# Shaping a minibinder against ribosomal protein bS20

Target, small ribosomal subunit protein bS20 from Planctomycetota: MAHSLSAKKRVRQNVKRRQRNRARKSMVRTAIKKFELAVRNHEVQEAEQYYLAVQRRIDKVAAKGTMHKNTASRTKARMAKKLQELQGKEQAG

Starting minibinder, 65 residues: MEEEEDEESKELEKLLQSAISVGFDLQDIVEDMMAKGKGDKKELQRIADEISKMIDRLEKIADND

This is the structural model for those sequences.
């Protein structure tokens, strides 16, 4: 087994990774918030662009293991449905 | 002493985290400009790609310390 100095460095590295994972999750929440605000304000074009940002950030955190693939898929599906509902309301009047 | 070097290393790590945070802020700004239809879309997309590359490199450095 590794001895005390290597173990202490690994603990420090793990703490840093957890802090960055929290930051990545926060970035996902921020993108979702901007998307949902655009949807609430009926800003279709802005919602479409923020949806792309949500997709990219969710895919990134899933690829890095910060978010489970199933959670990522369900979240993306929820956002896609909200966008589709907004786009349908826009066209229907 | 060893504690002083360790503290310098922790300060460097905080600087690295700050740089990554600024990178995310820049991403937000560019995405907002694109969402509002401001600027050259091709140039903004190129800039967004470069920011993403920079963030990925910074994160690799931060993980490897």
């Amino acid at each position: 087994m590794a001895h005390s100095l290597s173990a202490k460095k690994r603990v420090r590295q793990n703490v840093k990774r957890r802090q960055r994972n929290r930051a990545r999750k926060s970035m996902v929440r921020t993108a979702i918030k901007k998307f949902e605000l655009a949807v609430r304000n009926h800003e279709v074009q802005e919602a479409e662009q923020y949806y792309l940002a949500v997709q990219r950030r969710i895919d990134k955190v899933a690829a890095k293991g910060t978010m489970h693939k199933n959670t990522a898929s369900r979240t993306k599906a929820r956002m896609a449905k909200k966008l589709q509902e907004l786009q349908g309301k826009e066209q229907a009047g | 002493m060893e504690e002083e070097e360790d503290e310098e290393s922790k300060e460097l790590e905080k600087l690295l985290q700050s740089a990554i945070s600024v990178g995310f802020d820049l991403q937000d700004i560019v995405e907002d400009m694109m969402a509002k239809g401001k600027g050259d879309k091709k140039e903004l997309q190129r800039i967004a790609d470069e920011i993403s590359k920079m963030i990925d490199r910074l994160e690799k450095i931060a993980d490897n310390d």

The site is a helical surface rich in lysine and arginine, including target R12, K16, R20, R24, K34, R56, R57, K60 and K64. Among these lie the target's uncharged M27, Y50 and A53. The binder meets this surface with two helices and a short terminal loop.

All complexes here are models, and the binding outcomes drawn from them are predictions rather than measurements. Each design adds one mutation to the baseline, the best binder so far, and is compared with it.

## 1. What does A48L do in helix 2?

A48L is computed to be favorable and joins the baseline. Alanine has no lasting contact with the target, whereas leucine just reaches target R56. The longer side chain may help fill the space beside that arginine, though so light a contact hardly explains the gain.

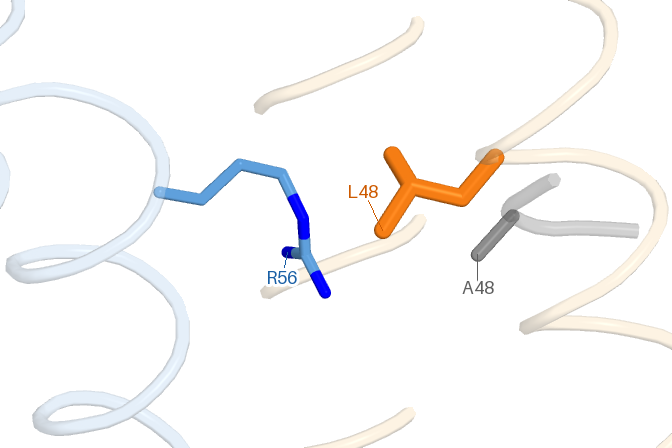
A48L beside target R56, with the old side chain gray, the new one orange and the target residue blue. Only one of the repeated predictions is pictured each time, with dashes for its possible hydrogen bonds; some don't hold up in repeat predictions, and the text doesn't count them.

## 2. How does E31F fare in helix 1?

This design is computed to be unfavorable. The glutamate rests against target A53 and forms salt bridges with R56 and R57. Phenylalanine lies against target Y50, A53 and R57 but cannot pair charges. Contacts also rearrange earlier in helix 1, but the lost bridges are the likely cost.

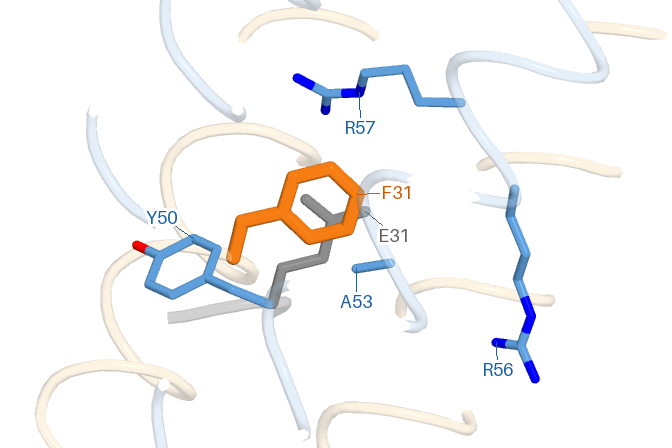
E31F among target Y50, A53, R56 and R57.

## 3. Does F24Y matter in the middle of helix 1?

The mutation is computed to be about neutral, so the baseline keeps F24. Either ring sits against target M27, which suggests that the added hydroxyl is tolerated but contributes little.

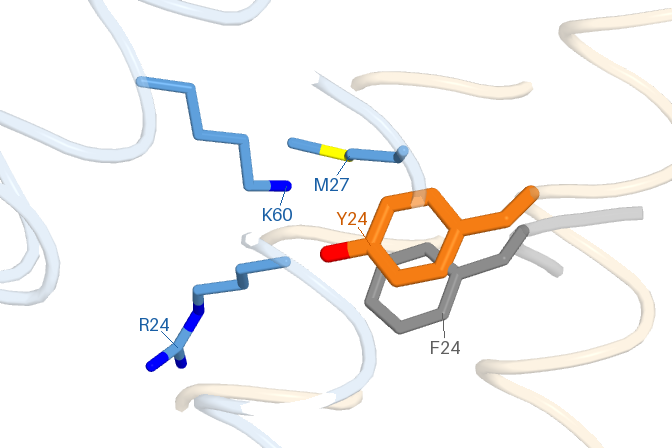
F24Y with target R24, M27 and K60.

## 4. What about F24V?

Valine here is computed to be unfavorable. Like phenylalanine, it contacts target M27, so no lost partner explains the result. A small, branched side chain probably covers less of the methionine than an aromatic ring, and it suits a helix less well.

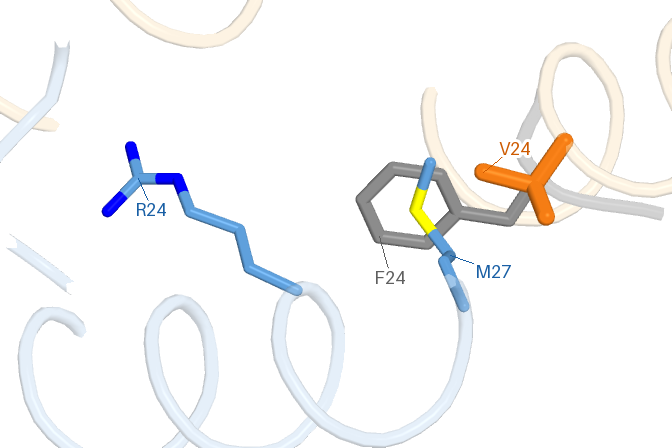
F24V beside target R24 and M27.

## 5. What happens with D32E in helix 1?

Lengthening this acid is computed to be unfavorable. Aspartate forms a salt bridge with target K34 and a hydrogen bond to Y50, while glutamate only grazes Y50. Since the charge is unchanged, the placement of the carboxylate appears to matter.

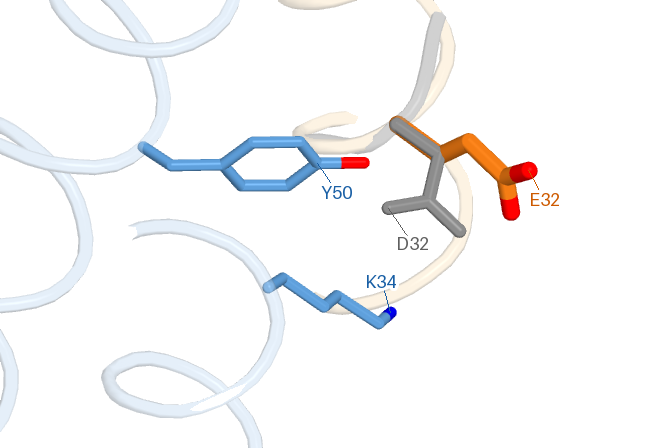
D32E with target K34 and Y50.

## 6. How does E31V compare with the baseline?

E31V is computed to be unfavorable. Valine keeps the helix 1 contact with target A53 and adds Y50, but gives up the salt bridges to R56 and R57. As with phenylalanine, nonpolar contact seems a poor exchange for charge pairing.

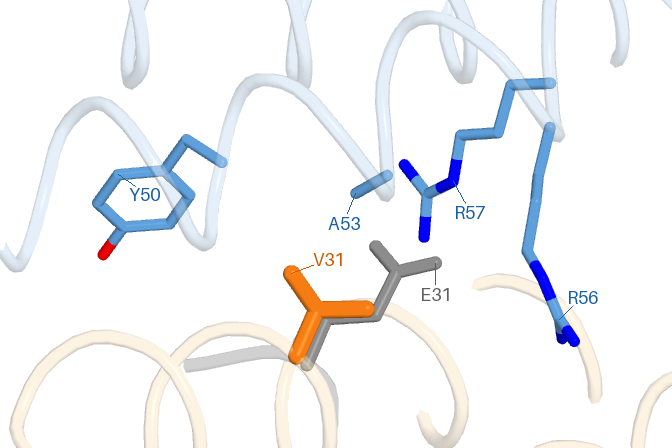
E31V among target Y50, A53, R56 and R57.

## 7. What does D63L do at the end of helix 2?

Its effect is computed to be strongly unfavorable. Aspartate pairs with target R20, but with leucine the binder cannot be placed reliably on the target. Removing an acid from this basic patch is a plausible cause.

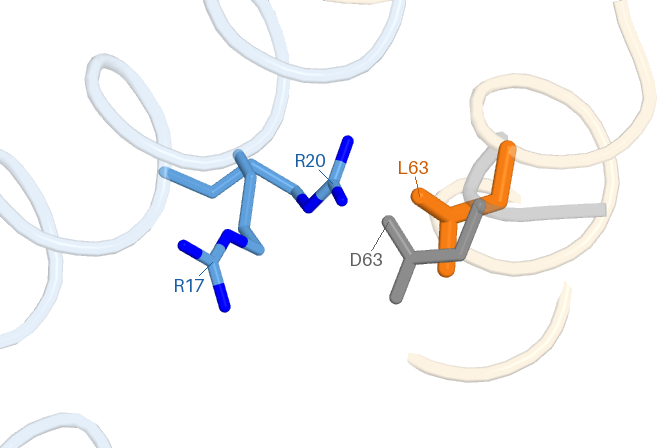
D63L beside target R17 and R20.

## 8. What follows from E59Q in helix 2?

This mutation is computed to be highly unfavorable. Glutamate forms salt bridges with target R24, K60 and K64, while the glutamine design has no dependable binding geometry. The side chains are similar in size, which points to charge as the important feature.

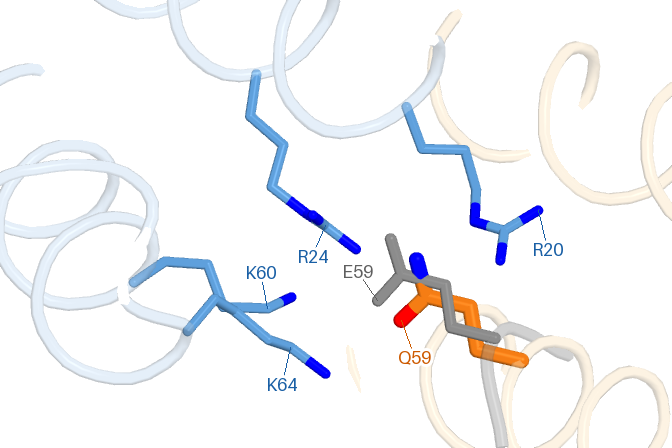
E59Q laid onto the baseline's pose, with target R20, R24, K60 and K64.

## 9. How does D32I fare?

Isoleucine here is computed to be unfavorable. Aspartate's polar links to target K34 and Y50 give way to packing against E46, Q49 and Y50, and the binder shifts. New polar contacts form early in helix 1, but binder E31 loses target R57, binder A35 loses Y50, and binder E59 loses R24. The aspartate may help hold the binder in register.

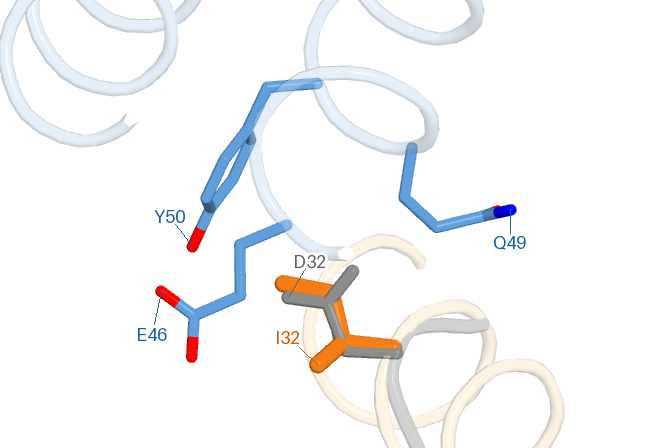
D32I with target E46, Q49 and Y50, the old binder laid onto the new pose.

## 10. What is the effect of L48K?

L48K is computed to be strongly unfavorable. Leucine lightly contacts target R56 from helix 2, but with lysine the model finds no trustworthy arrangement. A positive charge so close to that arginine would probably be repelled.

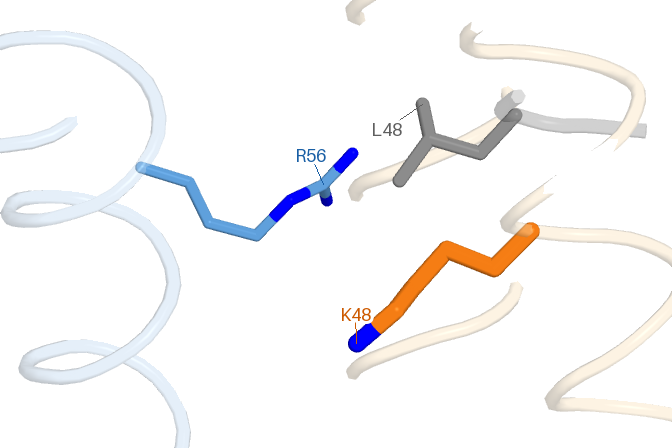
L48K beside target R56.

## 11. What does N64F do at the tip of helix 2?

The change is computed to be very unfavorable. Asparagine has no consistent target partner, and the phenylalanine design's placement is uncertain, so the contacts leave this result unexplained.

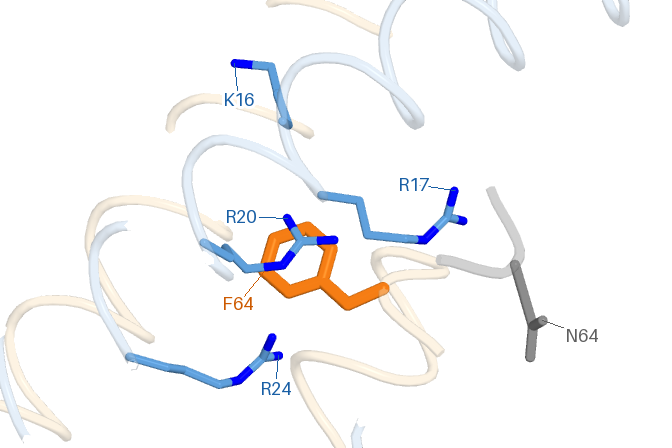
N64F laid onto the baseline's pose, with target K16, R17, R20 and R24.

## 12. How does D28H perform in helix 1?

This design is computed to be unfavorable. Aspartate forms a salt bridge with target R57, whereas histidine leans against target T30. A mostly neutral ring presumably cannot replace the attraction between acid and arginine.

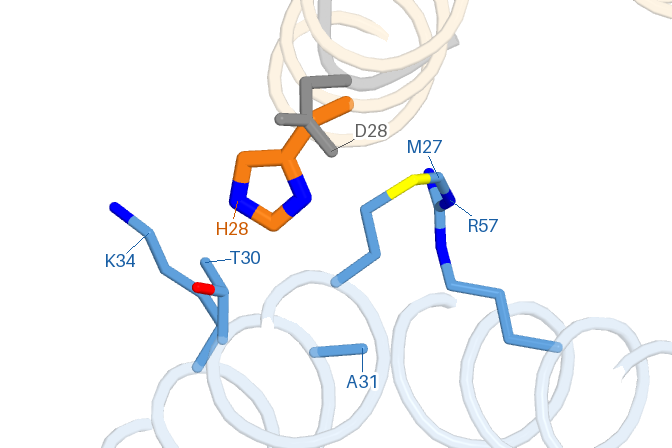
D28H among target M27, T30, A31, K34 and R57.

## 13. Does M34Q make a difference late in helix 1?

It does: the mutation is computed to be strongly unfavorable. Methionine only brushes target Q49, yet the glutamine design yields no reliable complex. That faint contact explains little, though methionine might also support the binder's own fold.

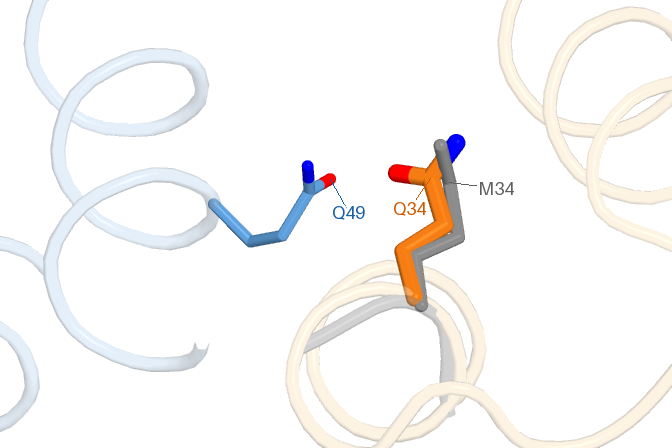
M34Q laid onto the baseline's pose, beside target Q49.

## 14. What happens with D28K?

Reversing this charge is computed to be unfavorable. The salt bridge to target R57 disappears, lysine finds no regular partner, and the binder adopts a different pose. Repulsion from the basic surface may be responsible.

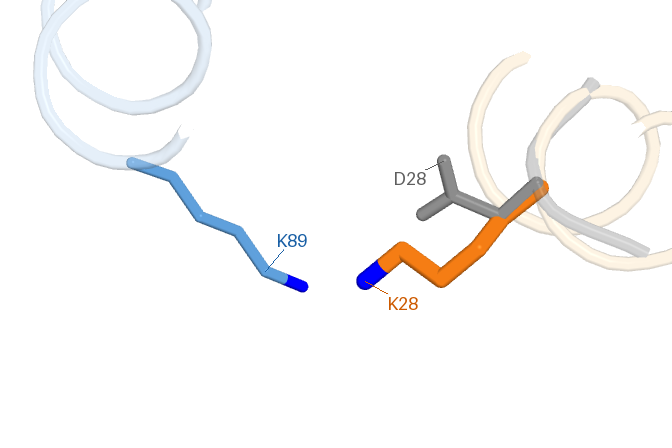
D28K with target K89, the old binder laid onto the new pose.

## 15. What does D65N do in the terminal loop?

D65N is computed to be favorable and is carried forward with A48L. Aspartate only skims target K9 and Q13, while asparagine makes a backbone hydrogen bond with K9. Binder D56 also gains a salt bridge to target K64. A neutral side chain may let the tail settle more easily.

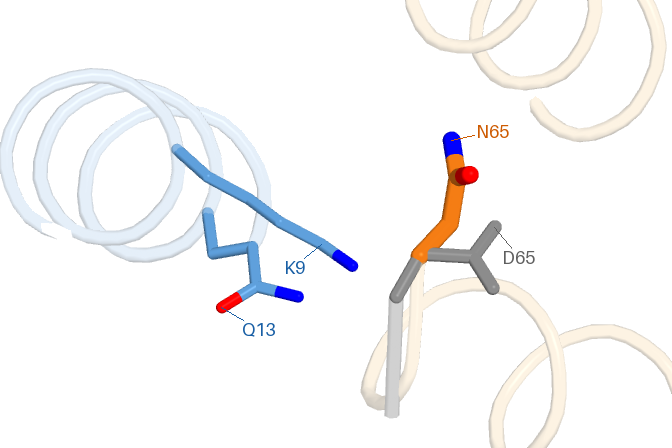
D65N beside target K9 and Q13.

## 16. How does D28K fare on the updated baseline?

Here it is computed to be strongly unfavorable. In this baseline the aspartate bridges target K34 as well as R57. Lysine again lacks a lasting contact, and the binder sits differently. The aspartate's wider role may explain the larger penalty.

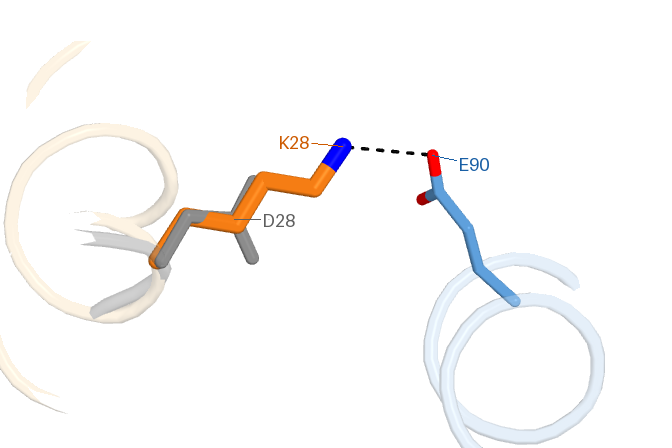
D28K with target E90, the old binder laid onto the new pose.

## 17. What about A35E near the end of helix 1?

Adding this acid is computed to be highly unfavorable. Alanine fits against target Y50, whereas glutamate leaves the binder's position unresolved. A larger, charged side chain may crowd the ring or be repelled by nearby target E46.

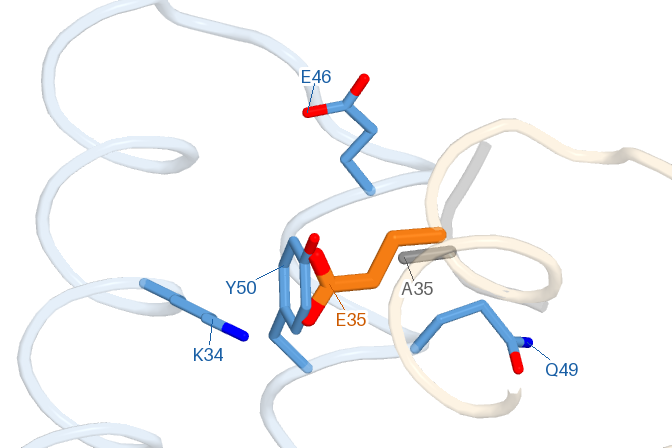
A35E laid onto the baseline's pose, with target K34, E46, Q49 and Y50.

## 18. What is the effect of E13Q in helix 1?

E13Q is computed to be favorable and enters the baseline. Glutamate lies against target K16 and pairs with R20, while glutamine only grazes target Q13 and K16. Binder E5, S9 and Q17 gain packing against target L5, K9 and K16, respectively. Meanwhile, binder D56 loses its bridge to target K64, and binder D63 and N65 lose backbone hydrogen bonds to target R17 and K9. Closer seating of helix 1 may outweigh these losses.

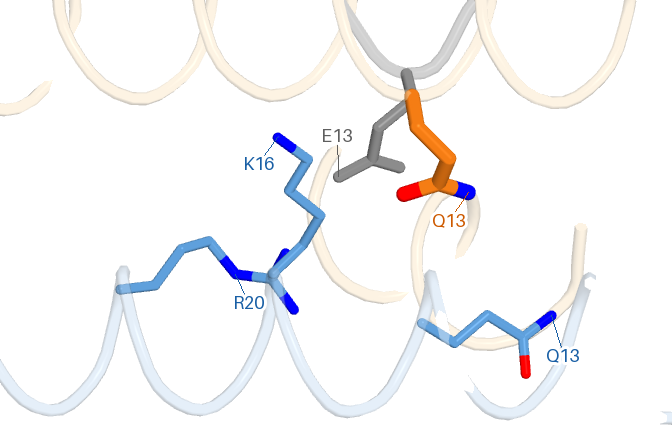
Binder E13Q with target Q13, K16 and R20.

## What does this target want from a binder?

The best design carries A48L, D65N and E13Q, and is computed to be far more favorable than the start.

Its sequence: MEEEEDEESKELQKLLQSAISVGFDLQDIVEDMMAKGKGDKKELQRILDEISKMIDRLEKIADNN

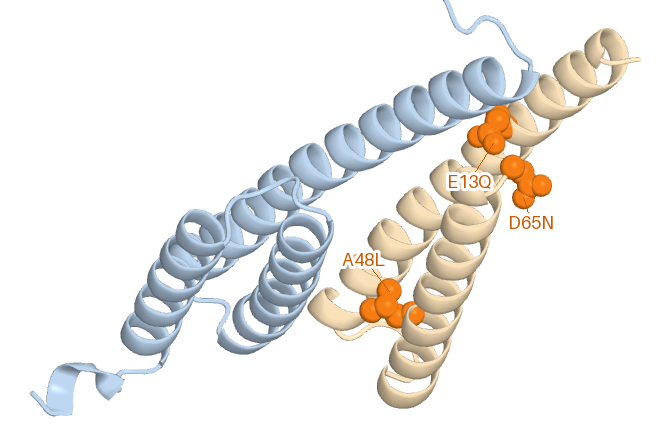
The whole final complex, with the target pale blue, the binder pale orange and side chains that differ from the start as orange spheres.

The predictions favor acids placed precisely against the target's basic residues. On helix 1, binder D28 pairs with target R57, binder E31 with R56 and R57, and binder D32 with K34, where the shorter acid is preferred and also hydrogen-bonds to Y50. On helix 2, binder E59 meets target R20, R24 and K64, and binder D63 meets R17 and R20. Every replacement tried at these positions is computed to be unfavorable.

Between the charges, the models favor an aromatic ring at binder position 24 against target M27, a small alanine at 35 against Y50, and leucine at 48 against R56. They also favor keeping binder M34 and N64, for less evident reasons.

Negative charge is not preferred everywhere, since neutral amides are predicted to do better at binder positions 13 and 65. The predictions argue against trading the main salt bridges for hydrophobic contact, putting lysine at binder position 28 or 48, shrinking the ring at 24 to valine, or adding an acid at 35.